# Side-chain changes in a minibinder against a DUF3718 protein

An arginine in a loop, with its long, positively charged side chain, was the most distinctive residue of the site studied on the DUF3718 domain-containing protein of *Ferrimonas balearica*. The site also included a largely hydrophobic helix and several strand residues.

Target sequence: MKAVALTAMISLGFIATSQAASVEFVPQDRSTATKLCIAAATMKPMQLRQAIKHQGLTEQSAVRAIDCNDENIATFAARYNPDRRSVRRLGVYAPQGTVTIQEQAQTHSDTPVVIALTGRYR

Starting minibinder, 94 residues: DMLIILLMKLHIMQIKINIKSLKKRMKYLKKSIKNSKKRQKKLKKEGKNPKKEKDNEELIKEIKKIMKKVMKKTMIQIMGHMIALMILIIHLLS

Structure prediction before any mutation:
């Protein structure tokens, strides 16, 4: 009885993690802006800071300079990055009047999500 | 017993979802590679921009890496569900 209960709890946990939406970004070019858009959407805070620094920018200059798929990079990160700490770091520098909506795209993933990604400097 | 059967059905459903998702992602990624190869041909024919030719070639390599990553992640998830099914079958038979 206890072994069956443990197995059921592990199965439910594994099923729940398998239900999470998976987003894959396909870069359309190799520009610095595109690389940072991917970083903003996927990386934890330390990795994101290092990626921005590696490209010769600061978090502030990246937010001011870069749009991802026609959105500000901070807004783009809020849409896709599951790590709220990274979203918050970029959100500090977001333009005035930008509403940071934490869109929890907890889509029921019966469809795959593959997103073409183009970063552009403003 | 009823719980075990339900869990088995959920794992089977997840395997089906993962396979369907993988097929769609691979179709898209293969199309993206095909389009990038068409662009590469055009750039070589024009002969104007060797830097763009190199960048596009490296982009194709990057997309191929994404394909490998997606395949690996999906196969690991499917294997996990298959193992869980085997364990549940053992419980059902005991």
């Amino acid at each position: 009885m206890k072994a069956v209960a443990l197995t059921a709890m592990i199965s439910l946990g594994f099923i729940a993690t398998s239900q999470a939406a998976s987003v894959e970004f396909v870069p359309q070019d190799r520009s610095t802006a595109t690389k940072l858009c991917i970083a903003a959407a996927t990386m934890k805070p330390m990795q994101l800071r290092q990626a921005i620094k590696h490209q010769g920018l600061t978090e502030q200059s990246a937010v001011r300079a870069i749009d991802c798929n026609d959105e500000n990079i901070a807004t783009f990160a809020a849409r896709y990055n599951p790590d709220r700490r990274s979203v918050r770091r970029l959100g500090v520098y977001a333009p005035q009047g930008t509403v940071t909506i934490q869109e929890q795209a907890q889509t029921h993933s019966d469809t795959p999500v593959v997103i073409a990604l183009t970063g552009r400097y403003r | 017993d009823m719980l075990i059967i339900l869990l088995m059905k959920l794992h089977i459903m997840q395997i089906k979802i993962n396979i369907k998702s993988l097929k769609k992602r691979m179709k898209y990624l293969k199309k993206s590679i095909k389009n990038s190869k068409k662009r590469q041909k055009k750039l070589k024919k024009e002969g104007k921009n060797p830097k763009k030719e190199k960048d596009n070639e490296e982009l194709i390599k990057e997309i191929k890496k994404i394909m490998k990553k997606v395949m690996k992640k999906t196969m690991i998830q499917i294997m996990g569900h298959m193992i869980a099914l085997m364990i549940l079958i053992i419980h059902l038979l005991s």

Nothing was measured at the bench: all structures were computed, and each effect was judged from the predicted interface.

The binder addressed the target with two helices. Each step was compared with the template, meaning the best design up to that point, and its changes were carried forward only when they were predicted to improve on it.

## The target helix and the Arg30 loop

The first step, L88E in the binder's second helix, was predicted to be neutral. Leu88 had only grazed the target's Thr7 and Ser11. The glutamate formed a hydrogen bond to Ser11, but the binder's His11 lost its own bond to that serine, so one polar contact appeared simply to replace another.

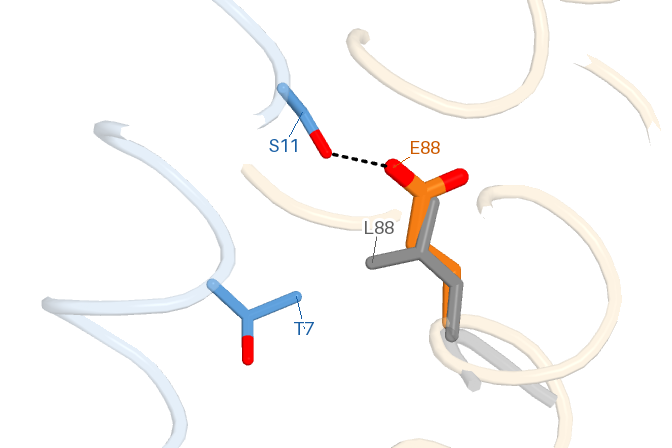
L88E beside target Thr7 and Ser11, with the old side chain in gray, the new one in orange and target residues in blue. Each close-up shows one of several predicted models, with close polar atoms joined by dashes; a bond that most other predictions lack is treated as absent in the text.

H91Q, near the end of the same helix, left predicted affinity about the same. His91 had rested against the target's Ala3, Val4 and Thr7 and hydrogen-bonded to the threonine. Glutamine kept only the interactions with Thr7, which suggested that the extra reach of the ring added little.

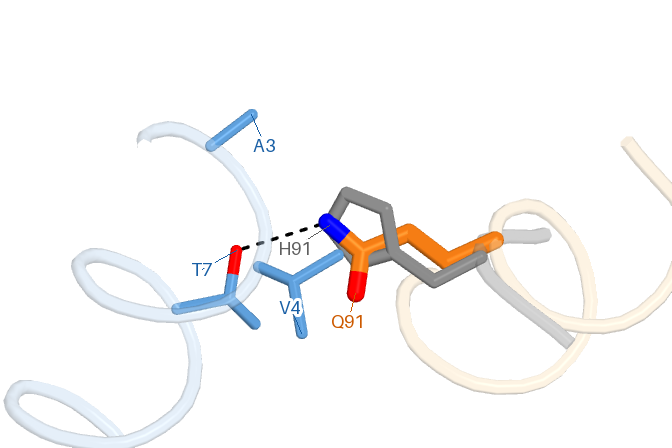
H91Q with target Ala3, Val4 and Thr7.

With L59V, early in the second helix, the design was predicted to bind worse. Leu59 had lain across the target's Pro27, Gln28, Asp29 and Arg30, whereas the valine variant could not be placed reliably. Valine is shorter and less favorable in a helix, and it may have been unable to cover this loop.

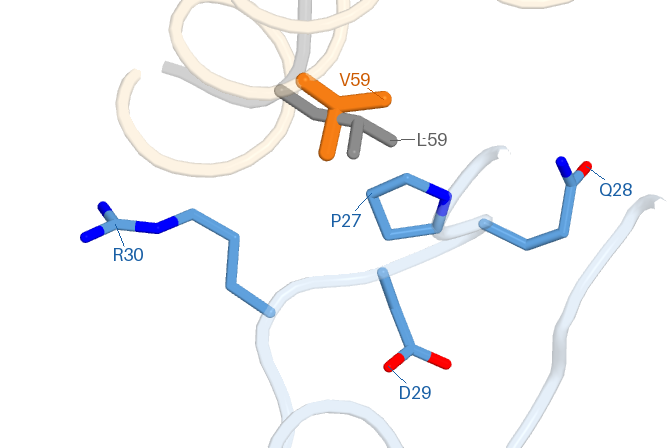
L59V with the target segment from Pro27 to Arg30.

The charge reversal E46K, at the end of the first helix, made no appreciable difference to predicted binding. Neither side chain held a lasting contact with the target, so the sign of the charge probably mattered little there.

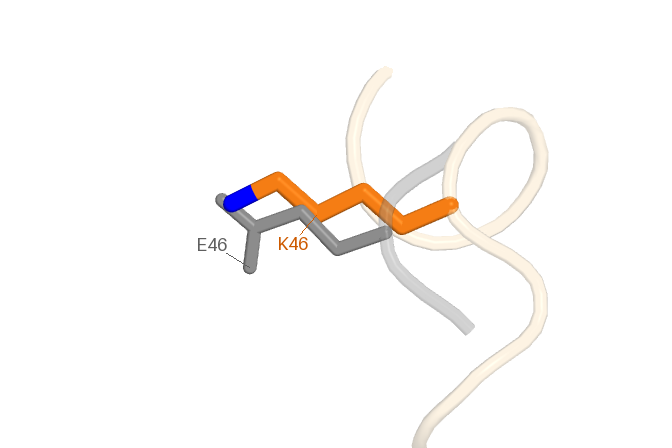
E46K, with no target residue near enough to be drawn.

## Around the target's Glu24, Phe14 and Thr7

K69R and A84I, made together in the second helix, were predicted to stabilize the complex. Lys69 had scarcely reached the target's Glu24, but arginine formed a salt bridge with it. Ala84 had only brushed the target's Ser11, while the larger isoleucine packed against both Ser11 and Phe14. Either gain could have been responsible, and both changes entered the template.

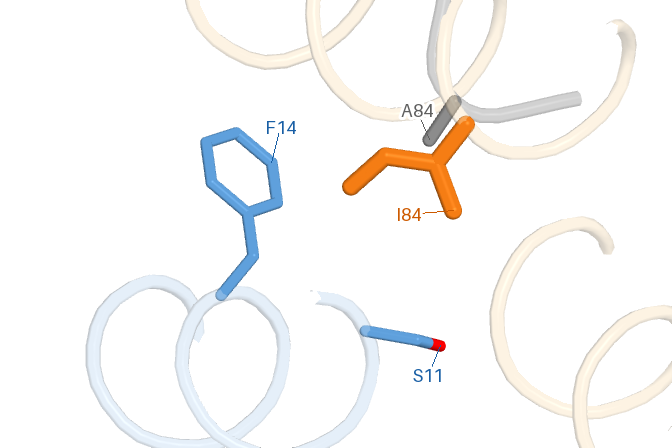
A84I with target Ser11 and Phe14.

The next step combined E62V with I84Y and was predicted to be neutral. Valine retained the contact with the target's Pro27 but gave up the salt bridge that Glu62 had made to Arg30. Tyrosine added the target's Ile10 to the contacts with Ser11 and Phe14, while the binder's Leu7 lost touch with Ser11. Gains and losses may have cancelled, or each may have been small.

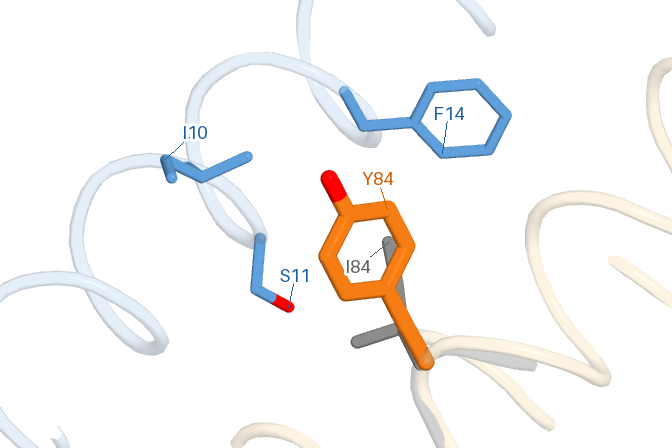
I84Y with target Ile10, Ser11 and Phe14.

A variant carrying S32V in the first helix and H91E in the second was expected to bind about as well as the template. Position 32 remained at the fringe of the target's Val26. Glu91 lost the target's Ala3 but kept Val4 and Thr7, including the hydrogen bond to Thr7 that histidine and glutamine had also supplied.

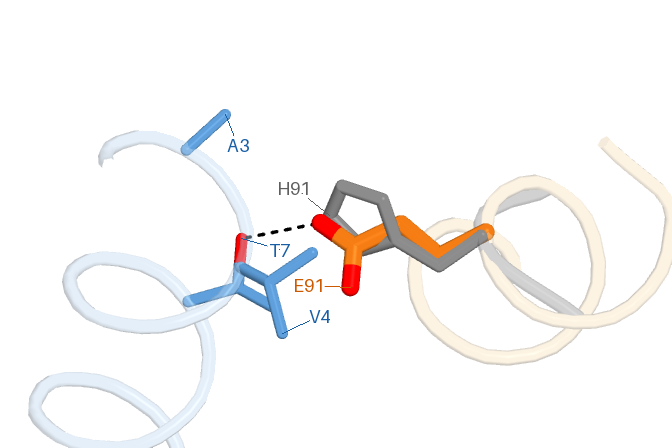
H91E with target Ala3, Val4 and Thr7.

## The target's Ser18 and the Val26 strand

Predicted affinity was essentially unchanged by N18I in the first helix. Asn18 had made only a glancing contact with the target's Ser18, and isoleucine found no consistent partner. The added hydrophobic surface apparently had nothing to be buried against.

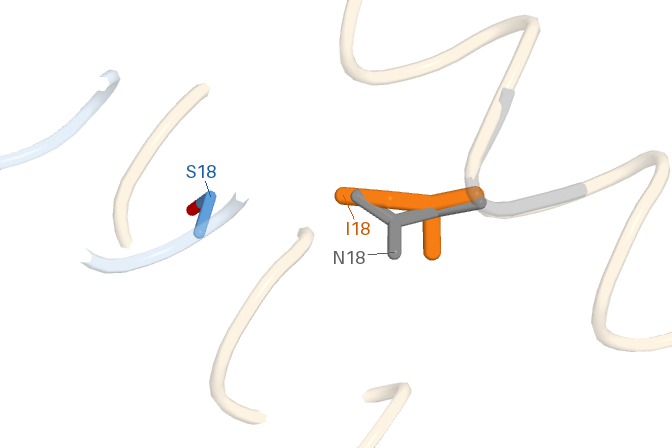
The binder change N18I beside target Ser18.

I63Q, in the second helix, was predicted to be beneficial. Glutamine preserved the packing of Ile63 against the target's Val26 and added a hydrogen bond to the backbone of Pro27. Elsewhere, binder Ser32 gained a hydrogen bond to target Gln28, binder Asp55 a salt bridge to target Arg30, and binder Ile66 a contact with Val26, which binder Tyr28 ceased to touch. By pairing with a backbone carbonyl, as isoleucine's side chain cannot, the amide may have settled this whole region. Gln63 joined the template.

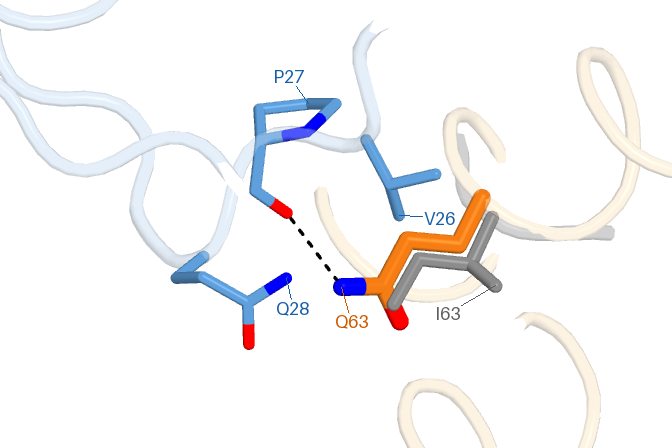
I63Q with target Val26, Pro27 and Gln28.

Further along that helix, Q77N was predicted to be neutral. Gln77 had lightly touched the target's Phe14 and Ser18, and the shorter asparagine formed a hydrogen bond to Ser18. That bond may have done little more than replace interactions with water.

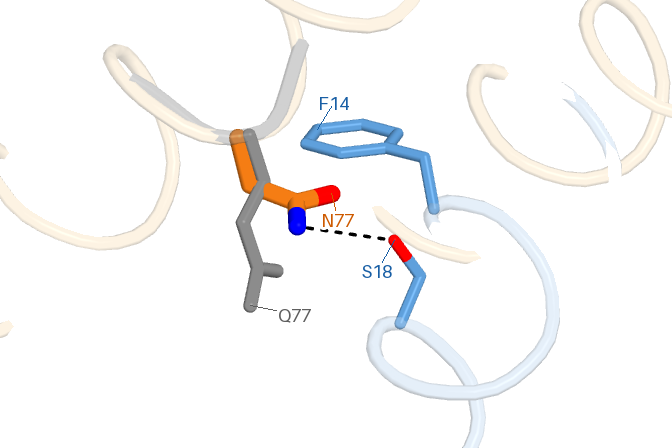
Q77N with target Phe14 and Ser18.

Q77K, at the same position, was expected to give neither a stronger nor a weaker binder. Lysine merely skimmed the target's Phe14, Ser18 and Ala20, none of which offered an opposite charge. The salt bridge between binder Asp55 and target Arg30 disappeared without evident cost.

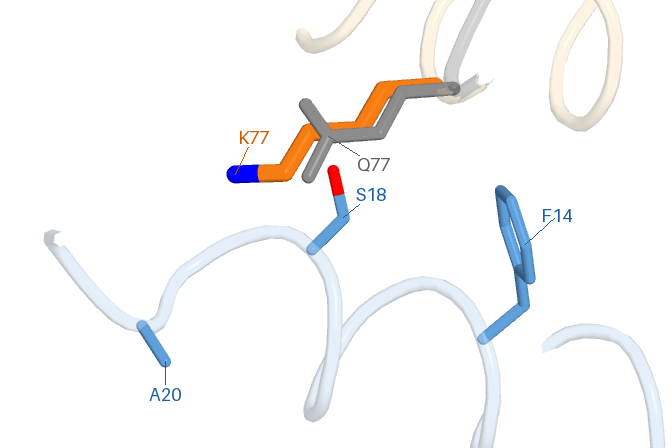
Q77K with target Phe14, Ser18 and Ala20.

Together, V70H and Q77W were predicted to destabilize the complex severely. In the template, Val70 had leaned on the target's Glu24 and Gln77 had lain near Phe14 and Ser18, but the variant yielded no trustworthy arrangement from which to read new contacts. The bulky rings may have crowded the interface, although the effect could not be assigned to either one.

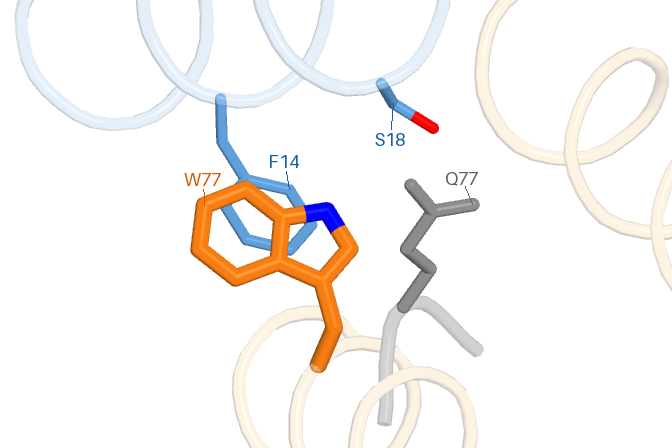
Q77W near target Phe14 and Ser18, with the variant laid onto the template's pose.

## The Val114 strand and the Arg30 loop

Y28V, in the first helix, increased predicted affinity. Both tyrosine and valine packed against the target's Val114, so the contacts alone did not explain the result. One possibility was that a compact aliphatic group fitted more easily against the strand than a large ring. Val28 was carried forward in the template.

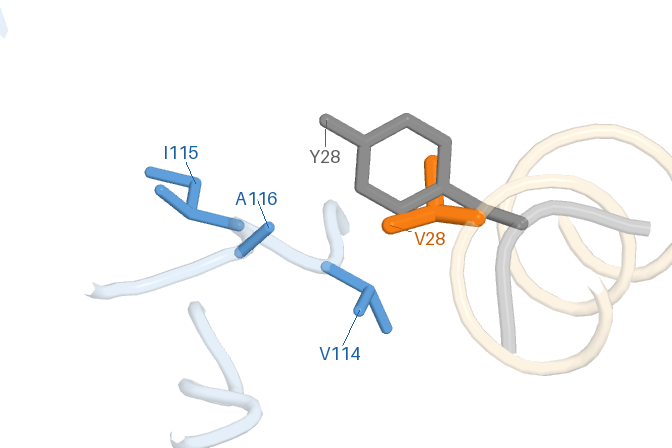
Y28V with target Val114, Ile115 and Ala116.

With D55R, near the start of the second helix, the design was expected to be a far weaker binder. Asp55 had packed against the target's Arg30 and formed a salt bridge with it, and the variant had no dependable placement. Because that bridge had vanished harmlessly with Q77K, repulsion or crowding between the two arginines seemed a likelier cause than its loss alone.

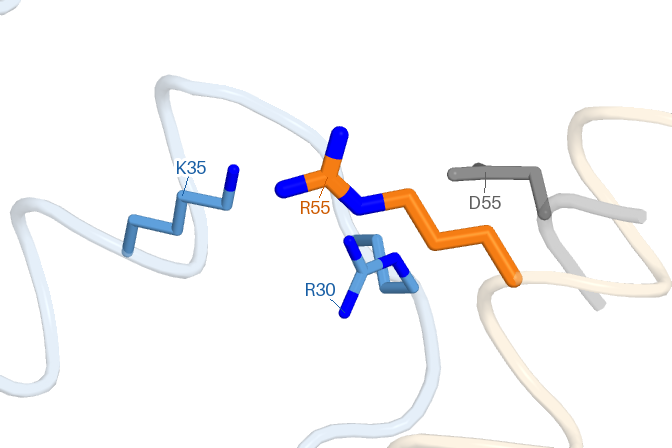
D55R near target Arg30 and Lys35, with the variant laid onto the template's pose.

R25S, in the first helix, was predicted to be neutral. Arg25 had stretched along the target's Pro112, Val113 and Val114, of which serine reached only the last, and binder Gln14 lost its contact with target Gln19. New packing of binder Val28 against target Ala116, and of binder Val70 against Val114, may have compensated.

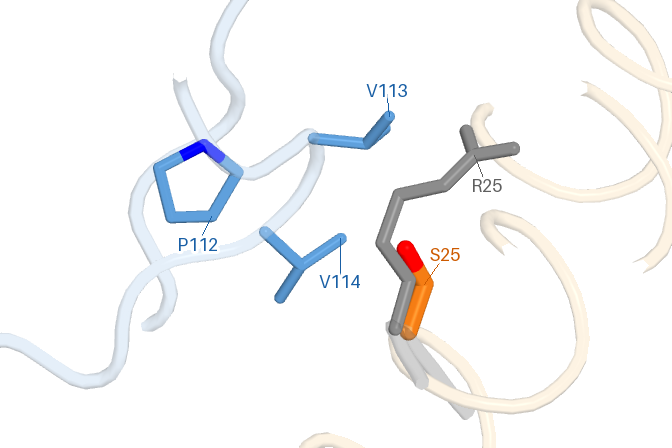
R25S with target Pro112, Val113 and Val114.

The adjacent changes E58D and L59D were predicted to be strongly deleterious. Glu58 had lain against the target's Arg30, which the shorter aspartate hardly reached. Asp59 formed a salt bridge with Arg30 but surrendered leucine's contacts with Pro27, Gln28 and Asp29. The binder's Gln14, Leu29 and Glu62 also lost packing, although its Asp55 gained a backbone hydrogen bond to Arg30 and its Ile87 a contact with target Thr7. The changes were not separated, but the result agreed with L59V in suggesting that leucine's broad coverage mattered.

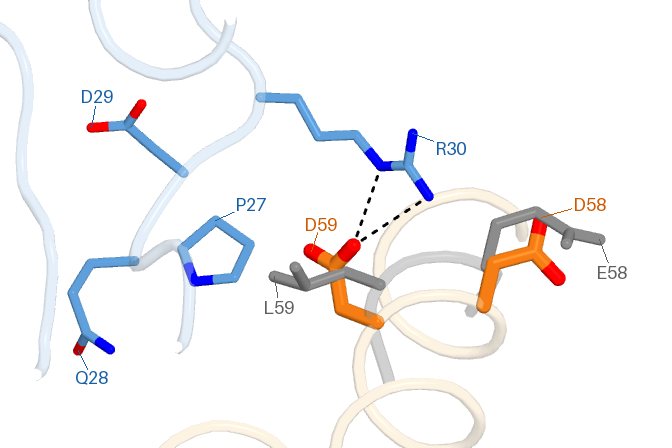
E58D and L59D with target Pro27, Gln28, Asp29 and Arg30.

## The surface beside the target's Glu24

V70Y, in the middle of the second helix, decreased predicted affinity. Valine's packing against the target's Glu24 was replaced by a marginal contact with Pro112, and binder Gln14 no longer met target Gln19. The ring probably fitted this space poorly, a reading compatible with the earlier variant that contained His70.

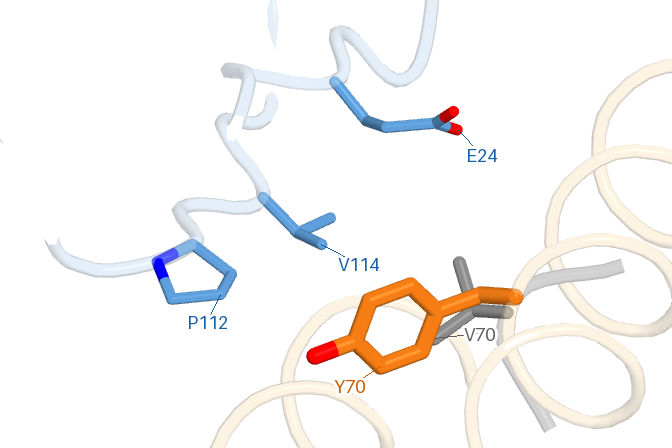
V70Y with target Glu24, Pro112 and Val114.

With V70I, the design was predicted to bind about as well as the template. Isoleucine kept the contact with the target's Glu24, and binder Arg39 gained a hydrogen bond to the backbone of target Gln28. The position seemed to accept an extra carbon when the side chain stayed branched and aliphatic.

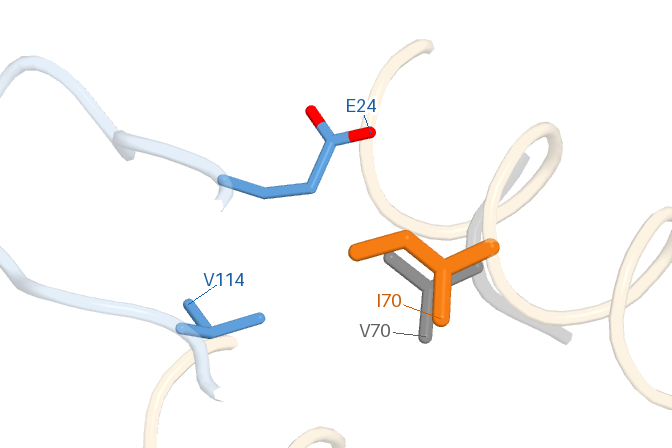
V70I with target Glu24 and Val114.

## The interface as a whole

The best design overall carried Y28V, I63Q, K69R and A84I, and it was predicted to bind far better than the starting minibinder.

Final sequence: DMLIILLMKLHIMQIKINIKSLKKRMKVLKKSIKNSKKRQKKLKKEGKNPKKEKDNEELIKEQKKIMKRVMKKTMIQIMGHMIILMILIIHLLS

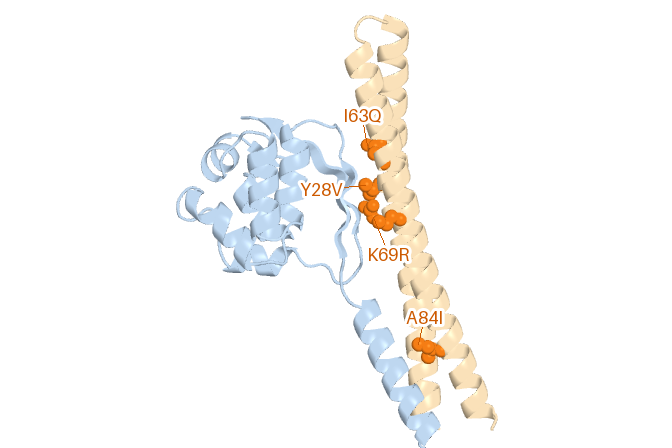
The whole final complex, with the target in pale blue, the binder in pale orange and the side chains that differ from the start as orange spheres.

At the target's Val26 to Arg30 segment, the predictions favored leucine at binder position 59 for broad packing and glutamine at 63 for a hydrogen bond to the backbone. Acidic residues at binder positions 55, 58 and 62 surrounded Arg30, although individual salt bridges appeared dispensable. Against the strands, the preference was for valine over tyrosine at binder position 28, facing target Val114, and for valine or isoleucine at 70, facing target Glu24. The binder's Arg69 and Lys73 complemented that glutamate's charge.

Along the target helix, the binder's Ile4, Leu7 and Leu10 supplied hydrophobic packing and its His11 and His81 supplied hydrogen bonds, though none of these was varied. Isoleucine at binder position 84 was favored jointly with Arg69, and position 91 accepted each tested side chain, all of which hydrogen-bonded to target Thr7.

The predictions argued against arginine at binder position 55, shorter side chains at 59, and aromatic rings at 70, whether alone or paired with tryptophan at 77. An added hydrogen bond or salt bridge was not sufficient in itself, and the favored designs gained their polar contacts while keeping close aliphatic packing against the target.